# Antibody replacements at the surface of SPG_1313

The target is the UPF0342 protein SPG_1313 from Streptococcus pneumoniae serotype 19F.

Target sequence (residues cited without a prefix): MSNIYDSANELSRGLRGLPEYKAVKAAKDAIAADAEASKIFTEYLAFQEEIQKLAQTGQMPDASFQAKMEGFGKQIQGNSLLSEFFTKQQQLAIYLSDIEKIVFEPVSELLK

Starting Fv (heavy chain H: and light chain L:, each numbered sequentially): VH: EVTLKESGPALVKPTQTLTLTCTFSGFLLNNNNSWIGWIRQPPGKALEWLANIFYRGLLSYNPSLKNRLTISKDTSKNQVVLTMTNMDPVDTATYYCARFDVILETVWGQGTMVTVSS VL: DIQMTQSPSSLSASVGDRVTITCLASEDIGGIIAWYQQKPGKAPKLLIYAADFLQSGVPSRFSGSGSGTDYTLTISSLQPEDFATYYCQQKNITLQTFGGGTKVEIK

Backbone model:
């Protein structure tokens, strides 16, 4: 009989073994090895913080901010390392969302 | 693979409320990068944007239709719902939902034809 | 309100022709514009976004250009599968507007 913490650690080990997880890690390592991709990636992550701040205040982005969004889209889609990473990340995120639903279903039942 | 499918009534009577559902897969609506928009096209006419639902539930509506439109989401069902009140025959159109993303390609649903008549 | 004036509304062309379609915005839209191709009974297909960036899988005969208020879609050598209706879309996140469309027909 395992306790809930042993089960959580086993799940964590299982996640590291997923093909989806390994694909994201490989894509991230490829970005880290490329100077141009790394620069764009870092700038985009910083820009995501700006988007998050706007969302927290309920503000809509203005035209100049939207042009910056379009510019990142162009740079990322034009770079195969970056586009591969974000595609693989989305696949992993869907898988993790499914696991999250399974894990928290008992709590959801209590709130009904 | 990202897919979207529109569903709802093919026929609506004037003054009734139209409810359309966009069911999607292959992406999460809860991230800051993706959003869903609704677009319609009357037969033989141009495309017309209706509404967007964005990250954290931020919304925008076509100003000429804003008082008739409501957009909402149910992330547990992977659905976005558009409600349009006081339908009129001029609202007869094919209604599309589409996924937009900051960095990933735009994907459209196949569209659903809605006819408004007696 | 941003108006998008697309011209021409229709044109007739032969295979191999160079085709140019324009959209004029009523105010500076900063290159936040997309171009779509639509065939009868089908959803629009994205060709160009960010004014000049070719979408993955779109043939290189399609190109976009322009800035400020003036934008152009060009098909350098028209092919049989290019006979369709084309739309521009300004994509301001709070107000989006499509052009009136351009129907490209066989001559």
């Amino acid at each position: 009989m395992s306790n809930i913490y042993d089960s959580a650690n086993e799940l964590s080990r299982g996640l590291r073994g997923l093909p989806e997880y390994k694909a994201v890690k490989a894509a991230k390592d490829a970005i880290a090895a490329d100077a141009e991709a790394s620069k764009i990636f870092t700038e985009y992550l910083a820009f995501q913080e700006e988007i998050q701040k706007l969302a927290q205040t309920g503000q809509m982005p203005d035209a100049s901010f939207q042009a910056k969004m379009e510019g990142f889209g162009k740079q990322i889609q034009g770079n195969s390392l970056l586009s591969e990473f974000f595609t693989k990340q989305q696949q992993l995120a869907i898988y993790l969302s499914d696991i999250e639903k399974i894990v928290f279903e008992p709590v959801s039942e209590l709130l009904k | 693979e990202v897919t979207l499918k529109e569903s709802g009534p093919a026929l609506v009577k004037p003054t009734q409320t139209l409810t359309l559902t966009c069911t999607f897969s292959g992406f999460l609506l809860n991230n800051n990068n993706s959003w869903i928009g609704w677009i319609r096209q009357p037969p033989g006419k141009a495309l017309e944007w209706l509404a967007n639902i964005f990250y954290r539930g931020l919304l925008s509506y076509n100003p000429s239709l804003k008082n008739r439109l409501t957009i909402s989401k149910d992330t547990s069902k992977n659905q976005v719902v558009l409600t349009m009140t006081n339908m009129d025959p001029v609202d007869t159109a094919t209604y599309y939902c589409a996924r937009f993303d900051v960095i990933l390609e735009t994907v459209w649903g196949q569209g659903t034809m809605v006819t408004v008549s007696s | 309100d941003i108006q998008m004036t697309q011209s021409p509304s229709s044109l007739s062309a032969s295979v191999g022709d160079r085709v140019t379609i324009t959209c004029l915005a009523s105010e500076d839209i900063g290159g936040i514009i997309a171009w779509y191709q639509q065939k009868p009974g089908k959803a629009p297909k994205l060709l160009i976004y960010a004014a000049d960036f070719l979408q993955s899988g779109v043939p290189s005969r399609f190109s976009g250009s322009g800035s400020g208020t003036d934008y152009t879609l060009t098909i350098s050598s028209l092919q049989p599968e290019d006979f369709a209706t084309y739309y521009c879309q300004q994509k301001n996140i709070t107000l989006q507007t499509f052009g009136g469309g351009t129907k490209v027909e066989i001559k």

However plausible they look, the structures and binding effects here are all computed, not measured.

## The first and second CDRs, and CDR-L3

When you put H:N32S + L:F53Y into the binder, predicted affinity falls, so the starting design remains the incumbent. In CDR-H1, H:Asn32 only grazes the target's Ile51 and Gln52, whereas serine hydrogen-bonds to Gln48. In CDR-L2, tyrosine keeps the ring against Lys74 and Gln77 and bonds to the backbone of Lys74 and Gly78, while elsewhere L:Ile93 leaves Pro61. The new hydrogen bonds may not repay the cost of removing water from their partners.

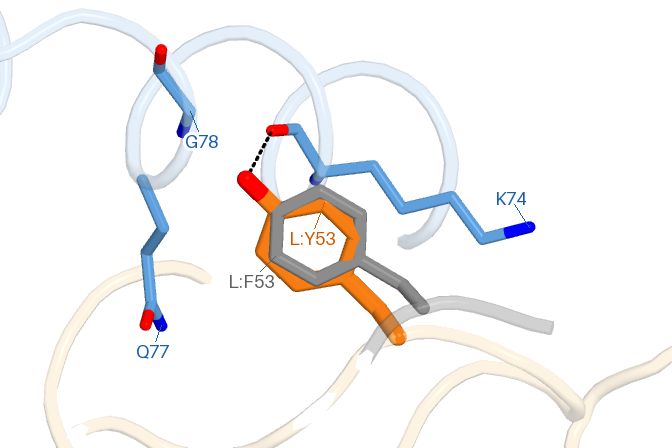
L:F53Y beside Lys74, Gln77 and Gly78, with the old side chain gray, the new one orange and target residues blue. Here and below, any dashes link polar atoms that lie close in one sampled model; the text follows the consensus of the predictions, so the two can differ.

H:N32S + L:N92L is likely to be greatly beneficial for binding, and this mutant becomes the incumbent. The serine again bonds to Gln48 and now also rests against Ile51. In CDR-L3, leucine exchanges a hydrogen bond to Gln66 for nonpolar contact with Ala63, while H:Phe54 gains Pro61 and H:Tyr55 gains Gln52. Since both mutants carry the serine, the difference between them points to the light-chain replacements.

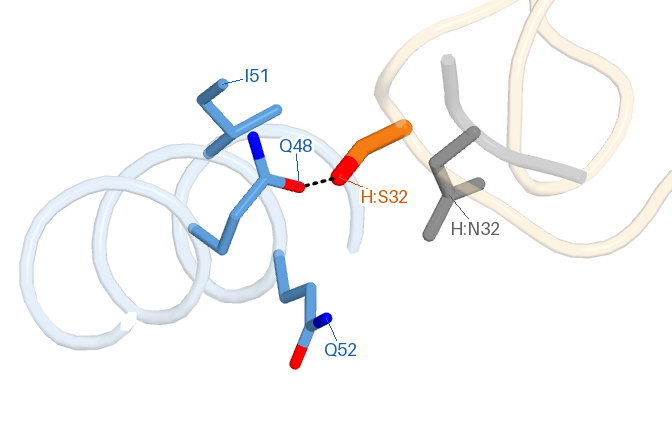
H:N32S with the target's Gln48, Ile51 and Gln52.

## CDR-H3 and the helix around Gln66

Incorporating H:R56Q + H:I103L + L:I32D is predicted to reduce affinity sharply. In the incumbent, H:Arg56 of CDR-H2 lies along Ala55 and Gln56, H:Ile103 of CDR-H3 nestles among Tyr44, Ile76 and Phe86, and L:Ile32 of CDR-L1 covers Ala63, Gln66 and Ala67. The mutant cannot be placed reliably on the target, so its contacts are unknown. A carboxylate facing alanines is a reasonable suspect, but any of the replacements could be responsible.

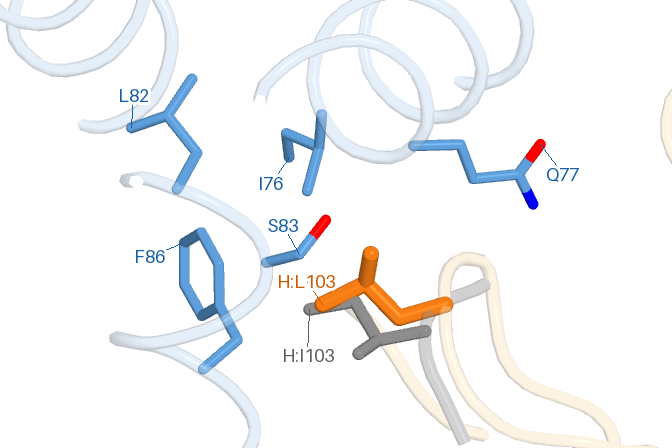
H:I103L near Ile76, Gln77 and Phe86, with the old binder superposed on the new pose.

With L:G30H + L:T94S in place, the binder is expected to hold the target about as before, and the incumbent stays. Histidine in CDR-L1 reaches Ala63, where glycine merely brushed Ala67, and serine in CDR-L3 meets Met60 just as threonine did. Both H:Val102 and L:Ile93 lose Met69, perhaps offsetting the added contact.

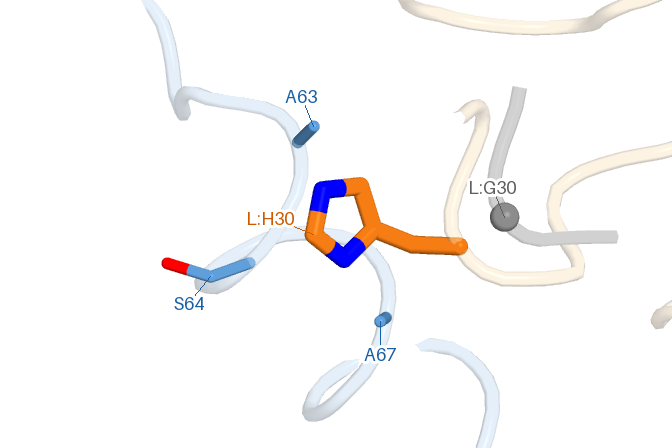
L:G30H with the target's Ala63, Ser64 and Ala67.

The modelled interaction of H:L59K + L:K91H + L:L92D roughly keeps the strength of the incumbent, which is retained. In CDR-L3, histidine preserves the backbone bond to Gln66 and adds a hydrogen bond to Glu70, while aspartate gives up leucine's packing against Ala63. These changes may cancel. Position H:59, in CDR-H2, only skims Met60 with either side chain.

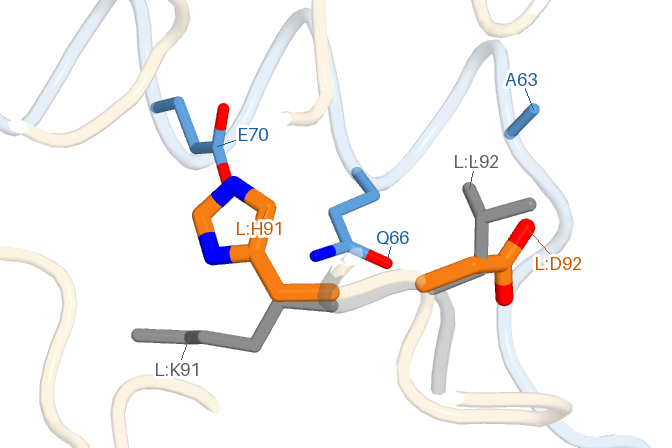
L:K91H + L:L92D with the target's Ala63, Gln66 and Glu70.

## The heavy-chain loops around Ala55, Met60 and Met69

When you put H:W35S + H:R56F + H:V102Y into the binder, computed affinity holds, and nothing is carried forward. Tyrosine in CDR-H3 extends valine's contact with Met69 to Gln66 and Glu70, and hydrogen-bonds to Gln66. Against that, phenylalanine keeps Ala55 but not Gln56, serine in CDR-H1 loses tryptophan's faint touch on Gln66, and H:Phe54 leaves Met60. There seems to be room for a larger residue at H:102.

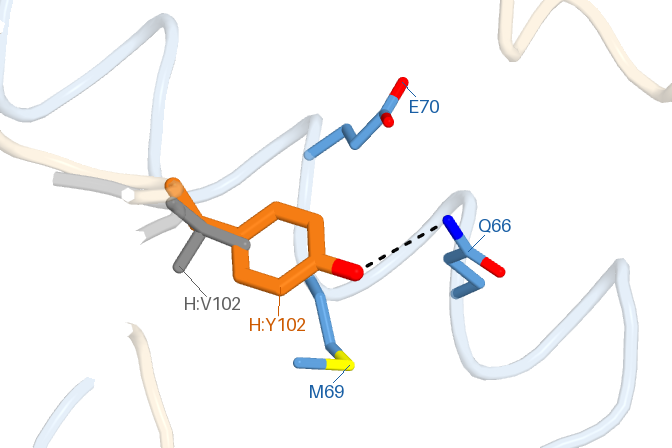
H:V102Y with the target's Gln66, Met69 and Glu70.

H:R56M + H:E105D is likely, relative to the incumbent, strongly detrimental to binding. Methionine fails to maintain arginine's contacts with Ala55 and Gln56, and neighbouring H:Tyr55 comes away from Gln52 and Ala55. Neither acid at H:105 engages the target steadily. Loosening of CDR-H2 is a plausible cause, though the shorter acid could also disturb CDR-H3 from within.

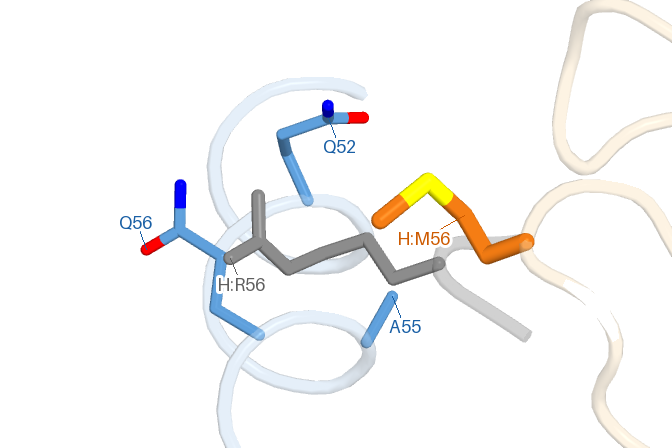
H:R56M with the target's Gln52, Ala55 and Gln56.

Once H:S60L + L:I93W is introduced, the binder is predicted to bind more loosely. Leucine in CDR-H2 settles against Met60, which serine hardly reached. Tryptophan in CDR-L3 retains Gln66 and Met69 but trades Met60 for Pro61, and farther off H:Ser32 loses Gln48 and Ile51. Adding bulk from both chains around Met60 may shift the way the antibody sits.

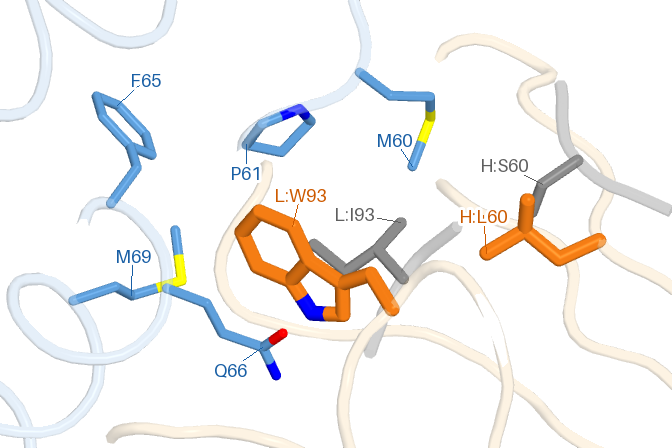
H:S60L + L:I93W with the target's Met60, Pro61, Gln66 and Met69.

The interaction made by H:Y55H + L:G30Y is computed to be about as strong as the incumbent's, and the mutant is set aside. Histidine in CDR-H2 abandons tyrosine's contacts with Gln52 and Ala55, while the new CDR-L1 tyrosine reaches Ala63 and L:Tyr49 bonds to Gln77 and the Gly73 backbone. Light-chain gains appear to balance heavy-chain losses.

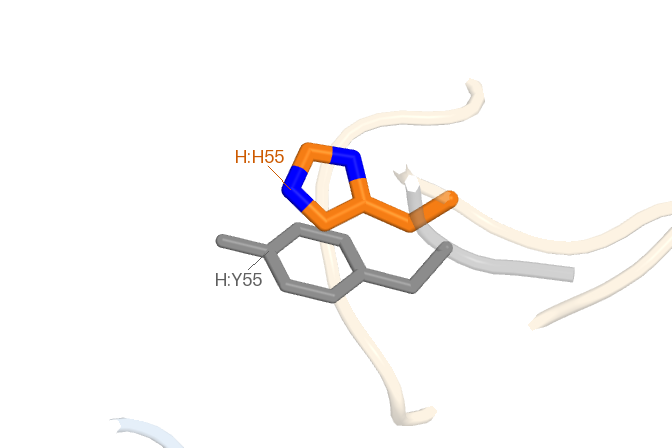
H:Y55H, with the old binder superposed on the new pose and no target residue near enough to draw.

Incorporating H:I36L + H:V102I is predicted to boost affinity slightly, giving a new incumbent. Position H:36 in CDR-H1 makes no lasting contact before or after. Isoleucine at H:102 sits on Met69 as valine did, and elsewhere L:Tyr49 gains a hydrogen bond to Gln77. The extra carbon may fit the flexible methionine a little better, but an internal effect of the leucine is also possible.

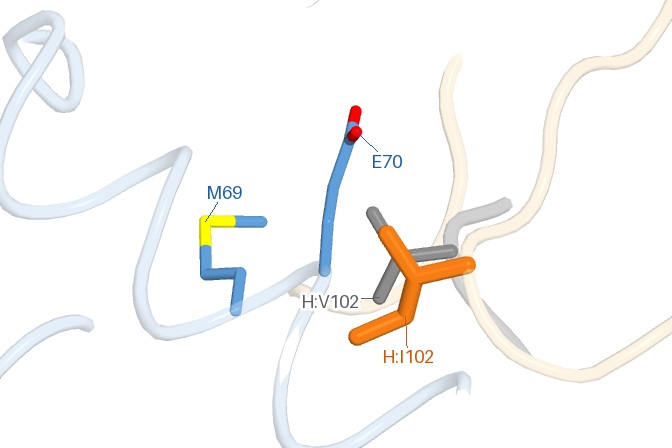
H:V102I with the target's Met69 and Glu70.

When you add H:N33H + H:G57D + H:L59K, predicted affinity rises, and this mutant takes over as incumbent. Histidine in CDR-H1 only brushes Tyr44 and Gln48, to which asparagine was hydrogen-bonded, and H:Ser32 also loses its bond to Gln48. In CDR-H2, H:57 stays clear of the target and H:59 remains at the fringe of Met60. Although H:Ile102 gains a backbone bond to Gln77, the contacts do not really explain the improvement.

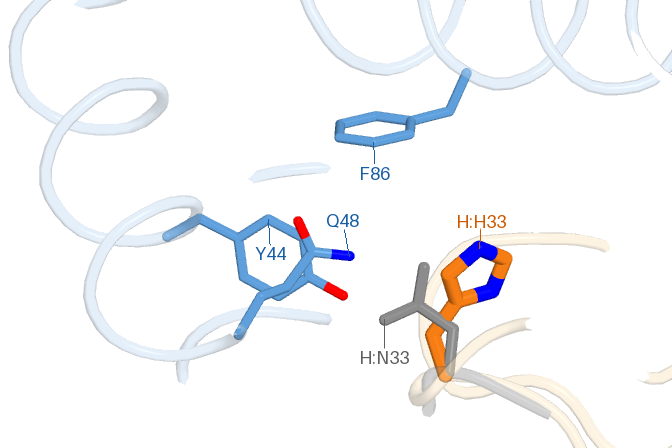
H:N33H with the target's Tyr44, Gln48 and Phe86.

## The Phe86 patch and the helix beyond it

H:I103Q + L:F53D is likely to be very detrimental to binding. Glutamine keeps the backbone bond to Gln77 and the contact with Ile76, and hydrogen-bonds to Tyr44, but loses isoleucine's packing against the rings of Tyr44 and Phe86. Aspartate forms a salt bridge to Lys74 in place of an aromatic face lying over Lys74 and Gln77. Both trade nonpolar surface for polar pairing, apparently a poor bargain at one site or both.

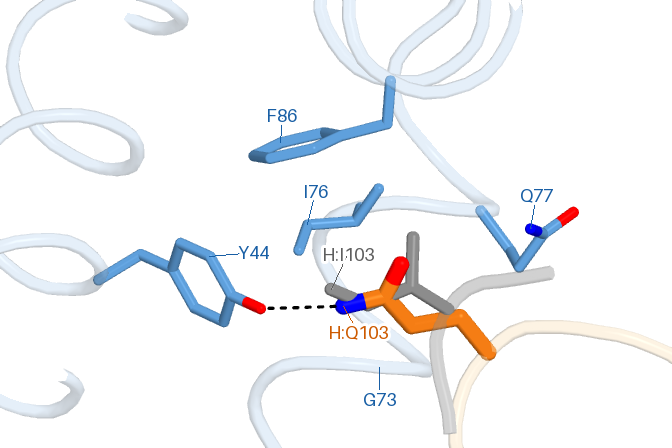
H:I103Q with the target's Tyr44, Gly73, Ile76, Gln77 and Phe86.

With H:G26I + H:W35N, both in CDR-H1, the binder is expected to bind much more loosely. Where glycine only approached Gln90 and Ile94, isoleucine occupies Ala93, Ile94 and Ser97. However, H:Leu28 loses Ala93 and Ile94, and H:Phe27 loses Gln90, so the new contact largely displaces existing ones. Asparagine forfeits only a glancing contact with Gln66, though removing tryptophan might alter the loop's support. Serine was tolerated there in another combination, so the blame remains uncertain.

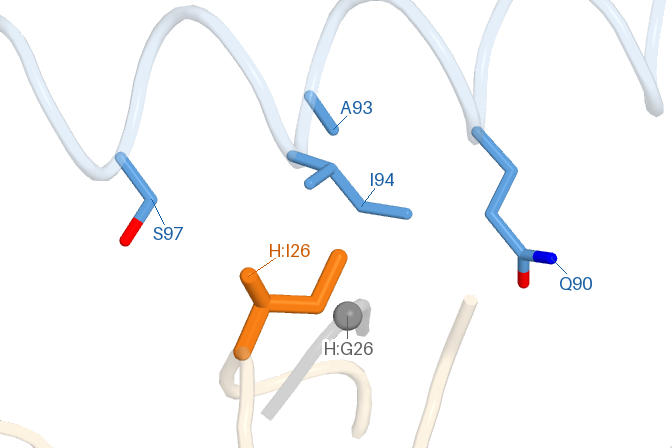
H:G26I near Gln90, Ala93, Ile94 and Ser97, with the old binder superposed on the new pose.

## The target surface from Met60 to Lys74

The predicted interaction of H:S60A + L:L92D keeps about the strength of the incumbent and does not displace it. Alanine, like serine, scarcely meets Met60. Aspartate swaps leucine's contact with Ala63 for a hydrogen bond to Gln66, while L:Lys91 loses its backbone bond to that glutamine. Aspartate is again tolerated at L:92, so the earlier gain with leucine cannot simply reflect a need for a nonpolar residue.

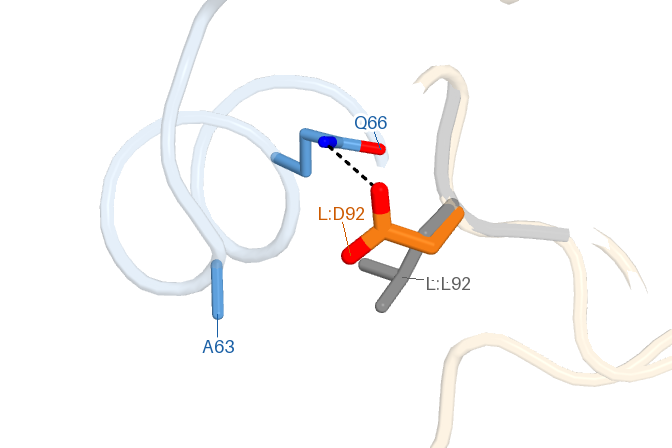
L:L92D with the target's Ala63 and Gln66.

Incorporating H:F54L + L:A50Q is expected to reduce affinity. Leucine in CDR-H2 holds Met60 but not Pro61, and L:Ile93 loses both. In CDR-L2, glutamine lies against Glu70, giving up alanine's close contact and backbone bond with Lys74. The broad ring probably suits the Met60 loop and the small alanine may let CDR-L2 approach the helix, but their effects cannot be separated.

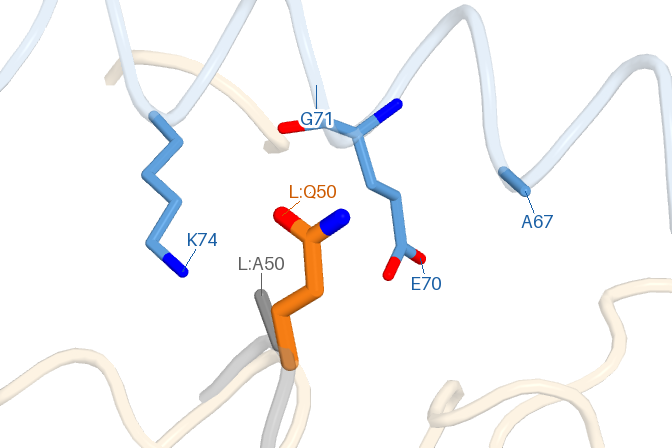
L:A50Q with the target's Ala67, Glu70, Gly71 and Lys74.

## The flanks at Lys74 and Gln90

When you put H:L104W + L:Y49H + L:D52W into the binder, modelled affinity holds, and the incumbent stands. Tryptophan in CDR-H3 covers Phe86 and Gln90 as leucine did, and histidine at framework position L:49 preserves the hydrogen bond to Gln77. The CDR-L2 tryptophan sacrifices aspartate's salt bridge to Lys74, while H:Asn78 gains a bond to Lys101. In this combination, the salt bridge appears dispensable.

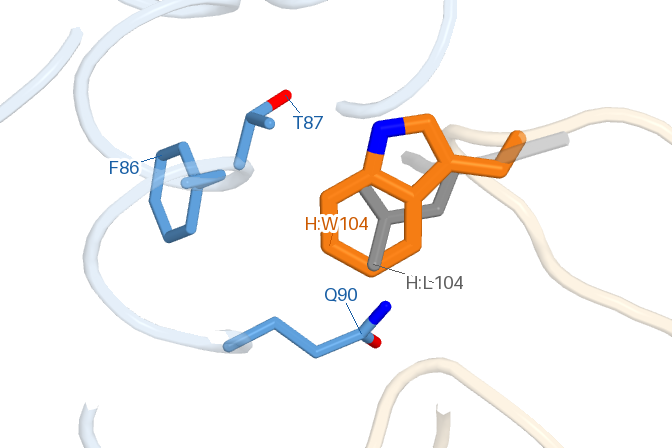
H:L104W with the target's Phe86, Thr87 and Gln90.

L:F53Y + L:T94S is likely neutral for binding, and neither replacement is kept. Tyrosine still lies over Lys74 and Gln77 and adds a bond to the Gly78 backbone, serine still meets Met60, and H:Ile102 loses its backbone bond to Gln77. As in the first mutant, the extra hydroxyl brings no evident advantage.

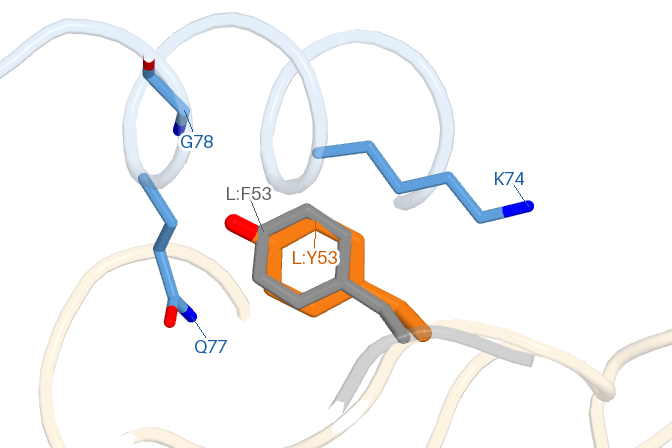
L:F53Y with the target's Lys74, Gln77 and Gly78.

Once H:G26L + H:R99L is introduced, the binder is predicted to bind as before, leaving the incumbent in place. Leucine at H:26 rests on Ile94 without dislodging its neighbours, so this position can accept a side chain. Leucine at H:99, in CDR-H3, drops arginine's hydrogen bond to Gln90. The changes may compensate, or each may matter little.

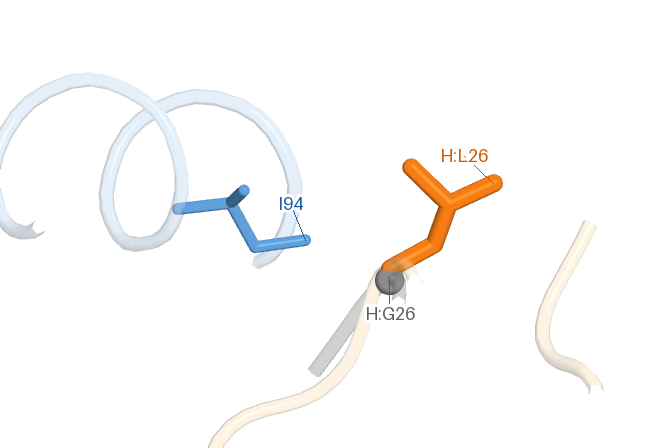
H:G26L with the target's Ile94.

The computed interaction of H:F27M + L:D52E loses strength against the incumbent. Methionine in CDR-H1 only skims Gln90 and Ile94, where phenylalanine sat against Gln90, and glutamate fails to keep the salt bridge to Lys74 despite having the same charge. Because that bridge was lost earlier without a net penalty, suspicion leans toward the missing ring, although L:Tyr49 also loses its bond to Gln77.

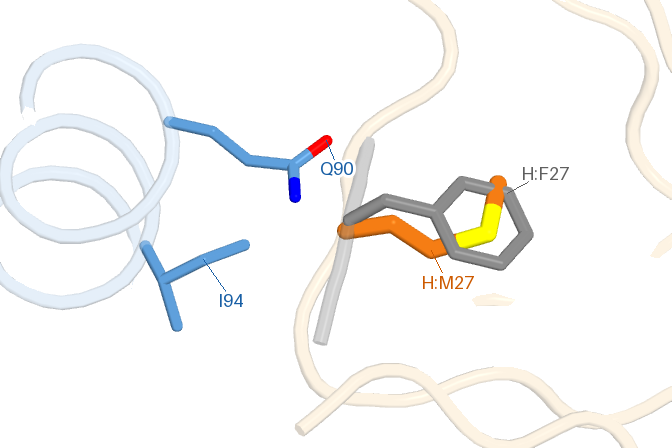
H:F27M with the target's Gln90 and Ile94.

## The interface as a whole

The best design carries H:N32S + H:N33H + H:I36L + H:G57D + H:L59K + H:V102I + L:N92L. It is predicted to bind far better than the starting antibody, and its interface is modelled with confidence.

Final sequence: VH: EVTLKESGPALVKPTQTLTLTCTFSGFLLNNSHSWLGWIRQPPGKALEWLANIFYRDLKSYNPSLKNRLTISKDTSKNQVVLTMTNMDPVDTATYYCARFDIILETVWGQGTMVTVSS VL: DIQMTQSPSSLSASVGDRVTITCLASEDIGGIIAWYQQKPGKAPKLLIYAADFLQSGVPSRFSGSGSGTDYTLTISSLQPEDFATYYCQQKLITLQTFGGGTKVEIK

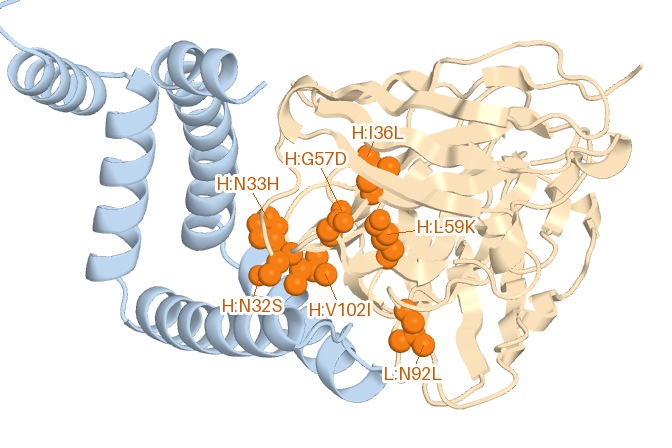
The final complex, with the target pale blue, the binder pale orange and side chains that differ from the start as orange spheres.

The predictions favor a broad, largely nonpolar footprint. At its centre, CDR-H3 places isoleucine at H:102 against Met69, isoleucine at H:103 among Tyr44, Ile76 and Phe86, and a large hydrophobe at H:104 over Phe86 and Gln90, with backbone bonds to Gln77. The Met60 loop is enclosed by H:Phe54, H:Leu58, L:Ile93 and threonine or serine at L:94, while H:Tyr55 and H:Arg56 cover Ala55 nearby.

On the flanks, the models favor H:Phe27 and H:Leu28 along the helix from Gln90 to Ser97, a small residue at L:50 and a ring at L:53 beside Lys74, and L:Ile32 over Ala63 and Ala67. The largest predicted gain comes from serine at H:32 together with leucine at L:92, although L:92 also tolerates aspartate.

Since the replacements come in groups, the cautions are inferences too. The predictions argue against making H:103 and L:53 polar together, crowding Met60 from both chains, and adding contacts that displace established ones. An extra hydrogen bond or salt bridge is no assurance of higher predicted affinity, particularly when packing is given up to make it.